The target is the Fe-S cluster assembly sulfur transfer protein SufU from Thalassotalea.

Target sequence: MGNQVQQAYTNGHNQGQHSLYQQAMLAHHKSPVGFEQEINVSHSADGVNPACGDEIRIDAELCDDHISHLAFFGDSCAICRASASMLCQFLRNQPVAQALAISQQLQLSLDKNLAFTGQMAEHFAPLGAVAKFPVRKQCALLPWSTLDKVLKKTLNESEV

Starting minibinder: MRRLRRLLDRLTERSSEFEEVEIIALHDGVDDFEIYERFRKIGKSARLLRRALRRSIREGDESMADAYERELDEIERQMTEFEAVVARARQ

Backbone model:
């Protein structure tokens, strides 16, 4: 039973699961969470994918070591925007340390083509489609590496 | 300003349809570097035109409406042509 999700990309019998991942990505594209939303920005960072020129800014409102709000802006492809939408949807209200751990685990999983497990599979499995196309990994990763910059600013501020 | 807003709405809807094909191409396994580059270039043109339209609407300036419409026509032709290329690759 655990291997049926991984088979979705290799067998016609699994088109229902593949269609659900596609539909989730399309929903995030159609109604991107946090896109161009004005918030009370406490921390912000920019990211650029130099290979393709995708640009993103992530704004965060951080309160008492947790993420109250997230927003993103910029000119990027549909894959990057859908990835950023998933980020904003699922990391809102998370403790900063937990959000950073989730981000780093997601980045490792996409970089190494590891199967998503637990909460990663529940929320981010549709991003696994980029495993077939390494050029698209950077599209999906850009919001997450940018979020890391935002959250690591809080660590630097704590050391002052 | 009604004309510029109609152009912006037209561009927005057409771009959303084009970007849906981009997501579908990824999940159907037809994406590669050449396909990615064409989505990127056409998409950038559309995003730049959208920004120009939004700026002209904000400023109340309709002087570029004919030029924007010609550019939108060309972007739509490129989108339609490339969607056909993607559809053939998906078969």
């Amino acid at each position: 039973m655990g291997n049926q999700v991984q088979q979705a990309y290799t067998n016609g019998h699994n088109q229902g699961q593949h269609s659900l991942y596609q539909q989730a990505m399309l929903a995030h594209h159609k109604s991107p969470v946090g896109f161009e939303q004005e918030i009370n920005v406490s921390h912000s960072a920019d990211g650029v994918n130099p290979a393709c020129g995708d640009e993103i800014r992530i704004d965060a409102e951080l309160c008492d070591d947790h993420i109250s709000h997230l927003a993103f802006f910029g000119d990027s492809c549909a894959i990057c925007r859908a990835s950023a939408s998933m980020l904003c949807q699922f990391l809102r209200n998370q403790p900063v340390a937990q959000a950073l751990a989730i981000s780093q685990q997601l980045q490792l999983s996409l970089d190494k083509n590891l199967a998503f497990t637990g909460q990663m599979a529940e929320h981010f499995a549709p991003l696994g489609a980029v495993a077939k196309f390494p050029v698209r990994k950077q599209c999906a990763l850009l919001p997450w590496s940018t979020l890391d910059k935002v959250l690591k600013k809080t660590l630097n501020e704590s050391e002052v | 300003m009604r004309r510029l807003r109609r152009l912006l709405d037209r561009l927005t809807e057409r771009s959303s349809e084009f970007e849906e094909v981009e997501i579908i191409a990824l999940h159907d396994g037809v994406d590669d570097f050449e396909i990615y580059e064409r989505f990127r270039k056409i998409g950038k043109s559309a995003r730049l035109l959208r920004r120009a339209l939004r700026r002209s609407i904000r400023e109340g300036d309709e002087s570029m409406a004919d030029a924007y419409e010609r550019e939108l026509d060309e972007i739509e032709r490129q989108m339609t042509e490339f969607e056909a290329v993607v559809a053939r690759a998906r078969q």

All structures and outcomes below were computed predictions, not laboratory measurements.

## Variant 1: D32T+R51M

The binder's loop residue D32 had no stable contact, while R51, in helix 2, formed a salt bridge with target D75. The D32T+R51M variant showed essentially unchanged predicted binding, and the starting design was retained. Neither new residue held a contact, and binder R47 lost its hydrogen bond to the target's S76 backbone. The R51 bridge seemed dispensable here.

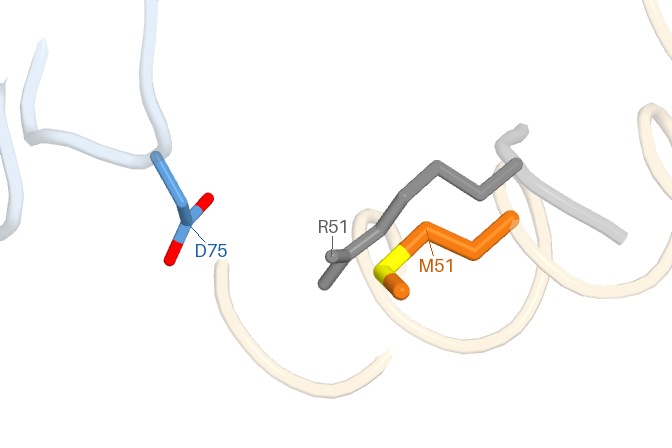
R51M beside target D75, with the old side chain gray, the new one orange and target residues blue. These views use one predicted model apiece and draw its polar contacts as dashes; the text follows the consensus of the predictions, so the two can differ.

## Variant 2: E74R

Binder E74, in helix 3, had no lasting contact with the target. When E74R was introduced, predicted binding improved, making this the best design so far. R74 did not engage the target either, and binder Y36 moved off target C139. The contacts did not explain the gain.

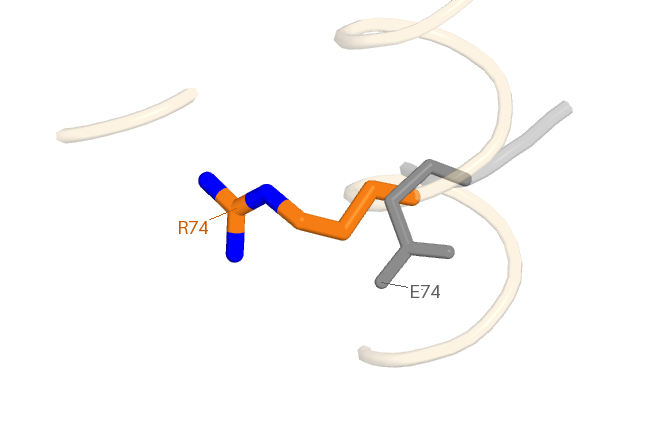
E74R, with no target residue near enough to draw.

## Variant 3: D28E

In the binder's loop, D28 hydrogen-bonded to target Q22. With D28E, the modelled complex was far weaker, and the swap was dropped. E28 only grazed Q22. Contacts along helix 1 also shifted, and binder S16 lost its backbone hydrogen bond to target H29. Glutamate keeps the charge but is one carbon longer, which may have spoiled the local fit.

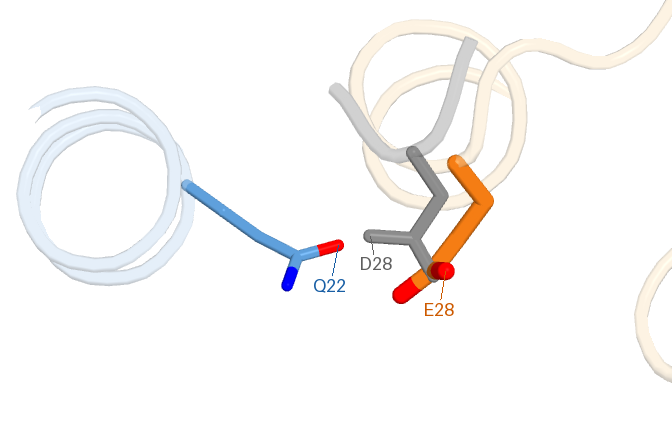
D28E beside target Q22.

## Variant 4: R47L

Binder R47, in helix 2, rested against target D75. The R47L variant showed much poorer predicted binding and was set aside. L47 lay against target D75 and S76, but more distant contacts disappeared: binder S16 with target H29, binder D31 with target R136, and binder Y36 with target C52. Leucine may have changed how the binder seated, though its own contacts gave no clear reason.

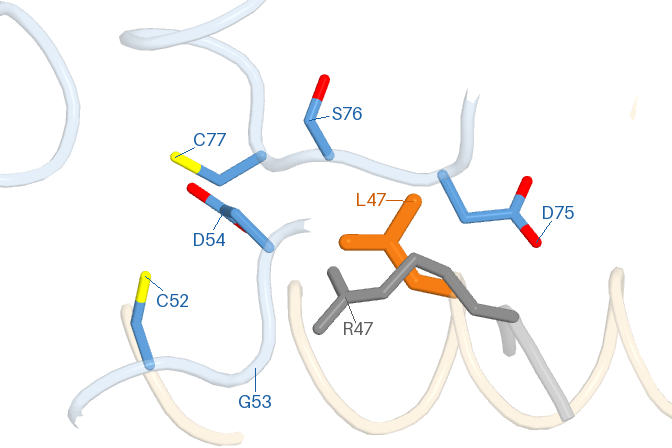
R47L among target C52, G53, D54, D75, S76 and C77.

## Variant 5: E20R

Binder E20, in helix 1, leaned on target L26 and formed a salt bridge with target K30. When E20R was introduced into the best design so far, predicted binding was greatly weakened, and E20 stayed. R20 still reached target L26, but the bridge was gone, as were the binder's S16 and Y36 contacts with target H29 and C52. Placing a positive charge beside a lysine probably turned attraction into repulsion.

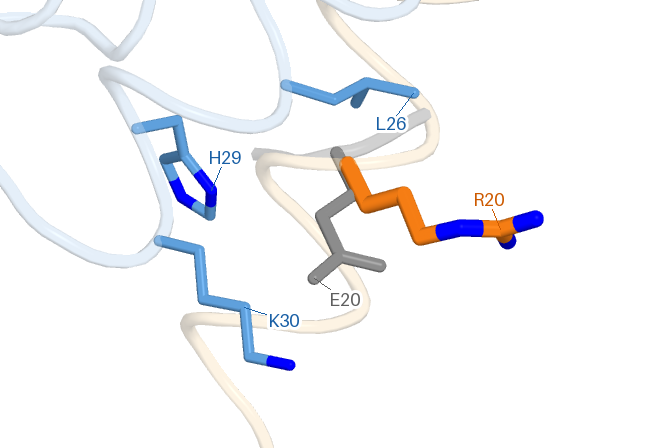
E20R near target L26, H29 and K30.

## Variant 6: R54K

Binder R54, in helix 2, paired with target E36 through a salt bridge. With R54K, the complex was predicted to be far weaker, so arginine was kept. The variant could not be placed reliably on the target, leaving no contacts to interpret. Lysine is shorter and lacks arginine's broad hydrogen-bonding head, but whether that caused so large a loss was unclear.

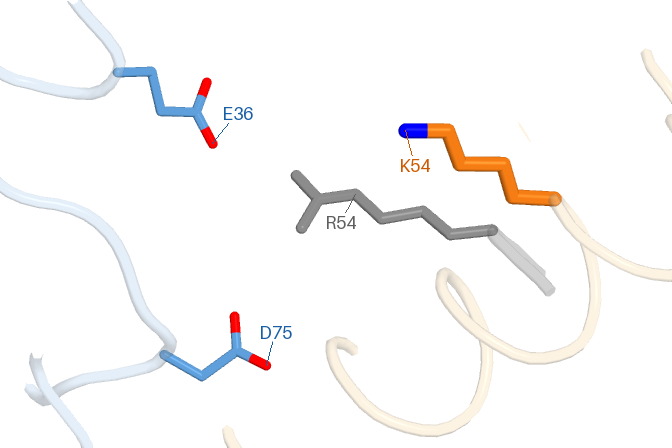
R54K laid onto the earlier design's pose, with target E36 and D75.

## Variant 7: E22R+L26Y

In binder helix 1, E22 lay against target R136 and formed a salt bridge with it, while L26 nestled among target I79, A129, V130 and R136. The E22R+L26Y variant showed much poorer computed binding and was discarded. No trustworthy binding position emerged. Arginine could have repelled R136, and tyrosine could have crowded the largely nonpolar patch, but the two effects were not separable.

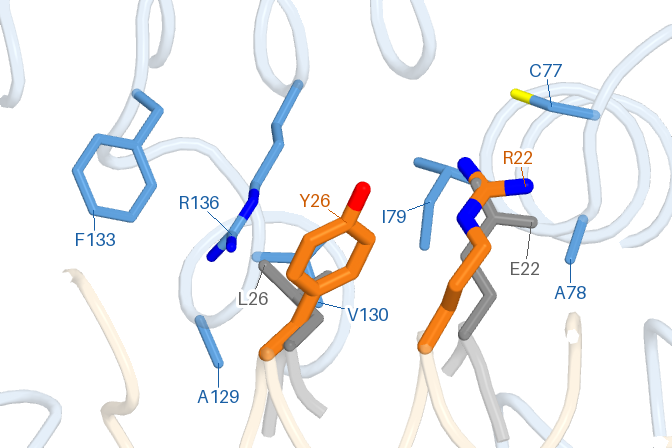
L26Y and E22R with target C77, A78, I79, A129, V130, F133 and R136.

## Variant 8: F33P

Binder F33, in helix 2 just after the loop, sat against target V135. When F33P was introduced, predicted binding improved, and the swap joined E74R in the best design so far.

P33 only brushed target F133, but the interface rearranged. Binder D31 left target F133 and R136 for a salt bridge with K132, and binder L26 came off target I79. Binder I24 gained a backbone hydrogen bond to target Q22, and binder R40 bonded to the target's A51 backbone. Proline restricts the backbone and often suits the start of a helix, so it may have helped by positioning its neighbours.

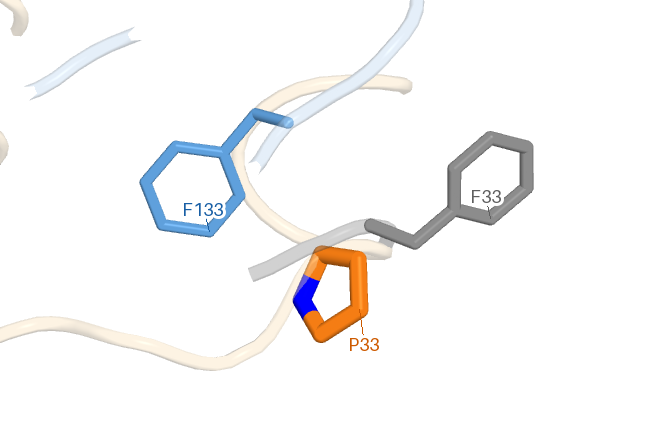
F33P near target F133, with the old binder laid onto the new pose.

## Variant 9: E19H

Binder E19, in helix 1, touched target H29 and A78 and formed a salt bridge with R81. With E19H, the modelled complex was weaker, and the swap was not kept. H19 preserved the packing but not the bridge. Despite some new contacts nearby, the binder's I24 and D31 links to target Q22 and K132 also went. A mostly neutral histidine was probably a poorer neighbour for R81 than glutamate.

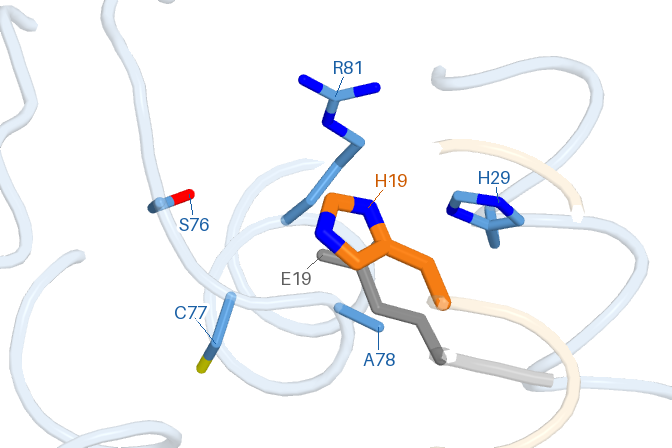
E19H with target H29, S76, C77, A78 and R81.

## Variant 10: H27S

Binder H27, in helix 1, fitted against target Y21, Q22, M25 and A129. Its backbone hydrogen-bonded to target H18, and it also bonded to the target's P126 backbone. The H27S variant showed poorer predicted binding, so histidine remained. S27 kept only the H18 bond and the Q22 contact, and binder L26 slipped off target A129. Serine was probably too small to fill the space or reach P126.

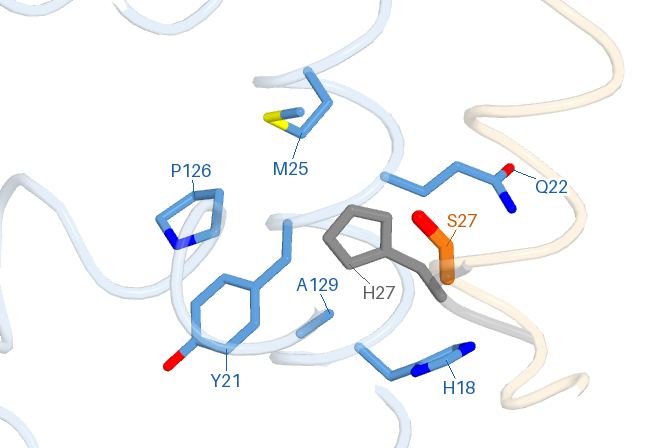
H27S among target H18, Y21, Q22, M25, P126 and A129.

## Variant 11: P33L

Binder P33, in helix 2, made only glancing contact with target F133. When P33L was introduced, predicted binding was weakened, and proline was retained. L33 merely skimmed target V135, while binder D31, R40 and K44 lost contacts with target K132, V135 and P50, respectively. With both leucine and phenylalanine faring worse than proline, backbone shape seemed more important here than hydrophobic bulk.

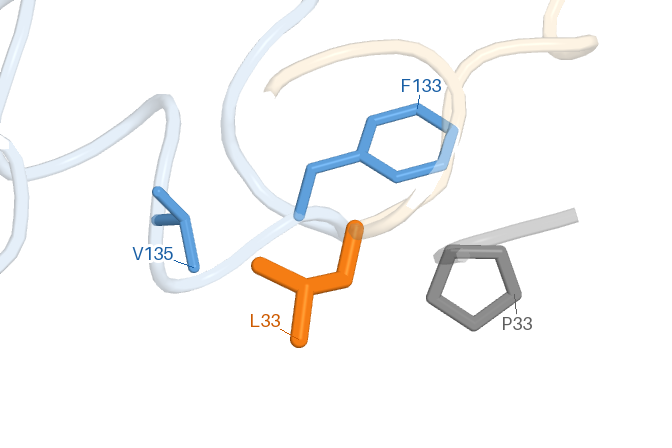
P33L near target F133 and V135.

## Variant 12: E22D+D28E

Binder E22, in helix 1, still had both packing and a salt bridge with target R136, while loop residue D28 now only grazed target Q15 and Q22. With E22D+D28E, the predicted complex was weaker, and neither swap was carried forward. The shorter D22 kept the bridge but lost the packing, and E28 hardly met Q22. Binder I24 and R51 lost hydrogen bonds to target Q22 and D75. Since D28E had been unfavourable alone on an earlier design, E22D could not be singled out.

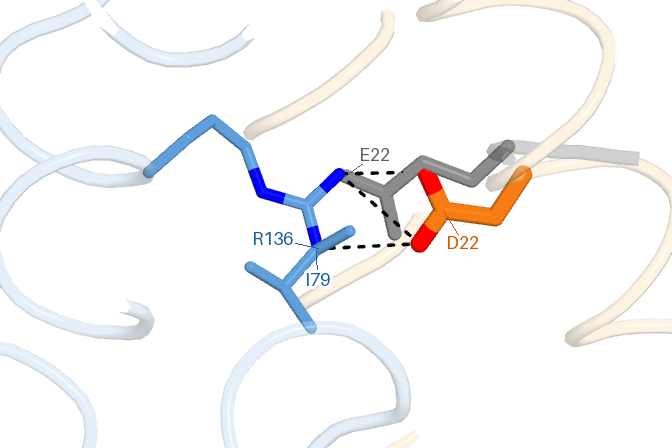
E22D beside target I79 and R136.

## Variant 13: Y36W+R40S

In binder helix 2, Y36 rested on target F133 and R136, while R40 touched target C52 and V135 and hydrogen-bonded to the A51 backbone. The Y36W+R40S variant showed poorer modelled binding and was left behind. W36 kept the packing and added a backbone hydrogen bond to R136. S40 also bonded to R136 but made none of arginine's contacts. Lost reach at position 40 was a plausible cause, although neither swap was tried alone.

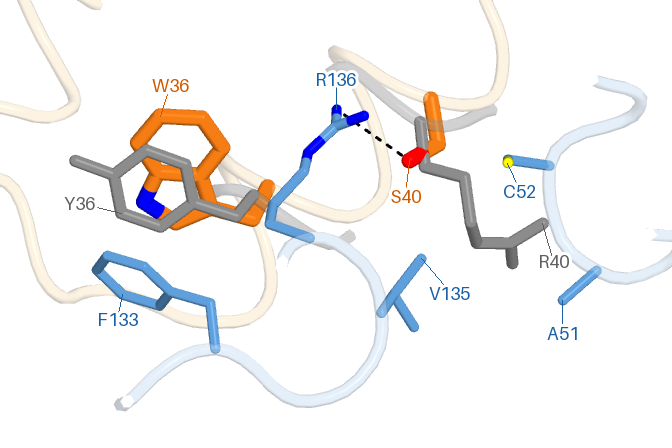
R40S and Y36W with target A51, C52, F133, V135 and R136.

## Variant 14: D31K+R50Y

The binder's loop residue D31 formed a salt bridge with target K132, and R50, in helix 2, formed one with target D75. When D31K+R50Y was introduced, predicted binding was sharply weakened, and both swaps were dropped. K31 only brushed target F133, Y50 scarcely reached D75, and binder L26, Y36 and R40 each lost some packing. Reversing one charge and removing the other probably cost electrostatic complementarity, though each swap's share was unknown.

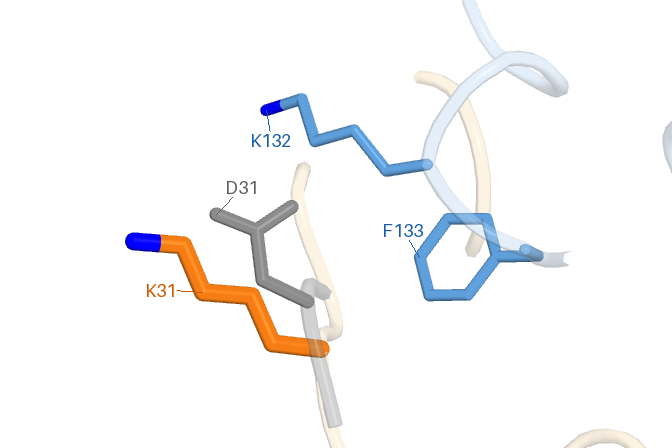
D31K near target K132 and F133.

## Variant 15: S15T+L53I

Neither binder S15, in helix 1, nor L53, in helix 2, had a persistent target contact. With S15T+L53I, the predicted complex was tighter, and this became the best design so far. Neither new residue engaged the target. Binder R40 gained packing against target R136, while binder E19 moved onto target C77, giving up H29 and the R81 bridge. These β-branched side chains may have adjusted the helices, but the contacts offered no clear explanation.

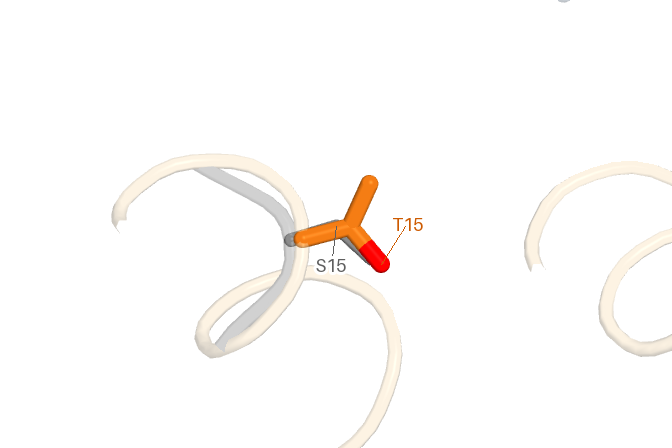
S15T, with no target residue within drawing range.

## Variant 16: R47I

Binder R47, in helix 2, now lay against target D75, S76 and C77, hydrogen-bonded to the C52 backbone and formed a salt bridge with D54. The R47I variant showed about the same predicted binding, and arginine was kept. I47 preserved the packing without the polar bonds. Binder E19 regained target H29 and R81, while binder E20 and I23 came off target K30 and A78. A positive charge thus seemed optional here. The contrast with R47L could have reflected side-chain shape or the intervening swaps.

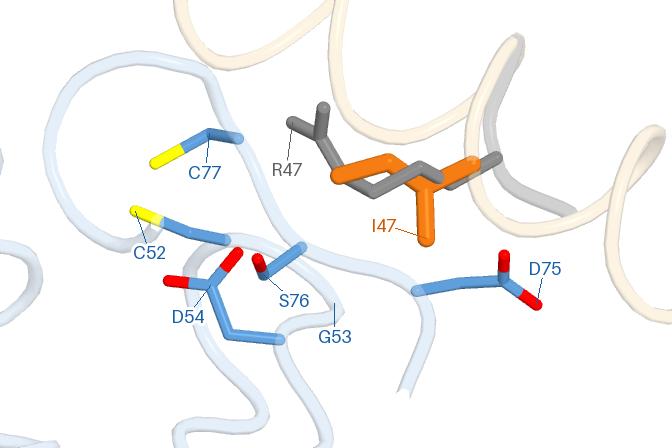
R47I among target C52, G53, D54, D75, S76 and C77.

## What the predictions favoured

The best design overall was variant 15, carrying S15T+F33P+L53I+E74R. It was predicted to bind far better than the start, with a confidently modelled interface.

Final sequence: MRRLRRLLDRLTERTSEFEEVEIIALHDGVDDPEIYERFRKIGKSARLLRRAIRRSIREGDESMADAYERELDRIERQMTEFEAVVARARQ

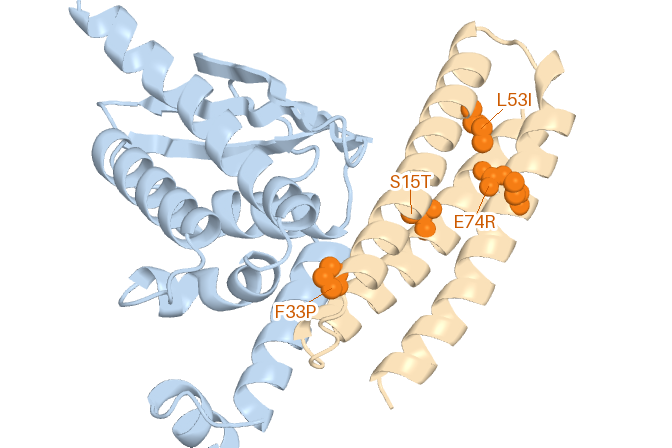
The final complex, with the target pale blue, the binder pale orange and the changed side chains as orange spheres.

The predictions favoured a binder whose first helix covered the target's helical surface. Nonpolar binder I23 met target M25, L26, H29 and A78, while binder L26 met target A129, V130 and F133. Binder H27 supplied a ring that could both pack and hydrogen-bond. In helix 2, aromatic Y36 and long R40 covered the target's F133, V135, R136 and C52 region, and proline was preferred at position 33.

The favoured charges complemented the target: acidic binder residues 20, 22 and 31 near target K30, R136 and K132, and binder R50 facing target D75. The evidence for 22, 31 and 50 came from paired swaps. Binder E19, D28 and R54 were also preferred to the replacements tried, whereas R51M, alongside D32T, was tolerated, as was isoleucine at 47 on the final design.

The predictions argued against reversing those acidic charges, shrinking binder H27, placing leucine at 33 or 47, and assuming that D28E or R54K would be harmless because they kept the charge. Every retained swap lay at a position with little or no direct contact, so the predicted gains came from changes around an interface whose main side chains stayed the same.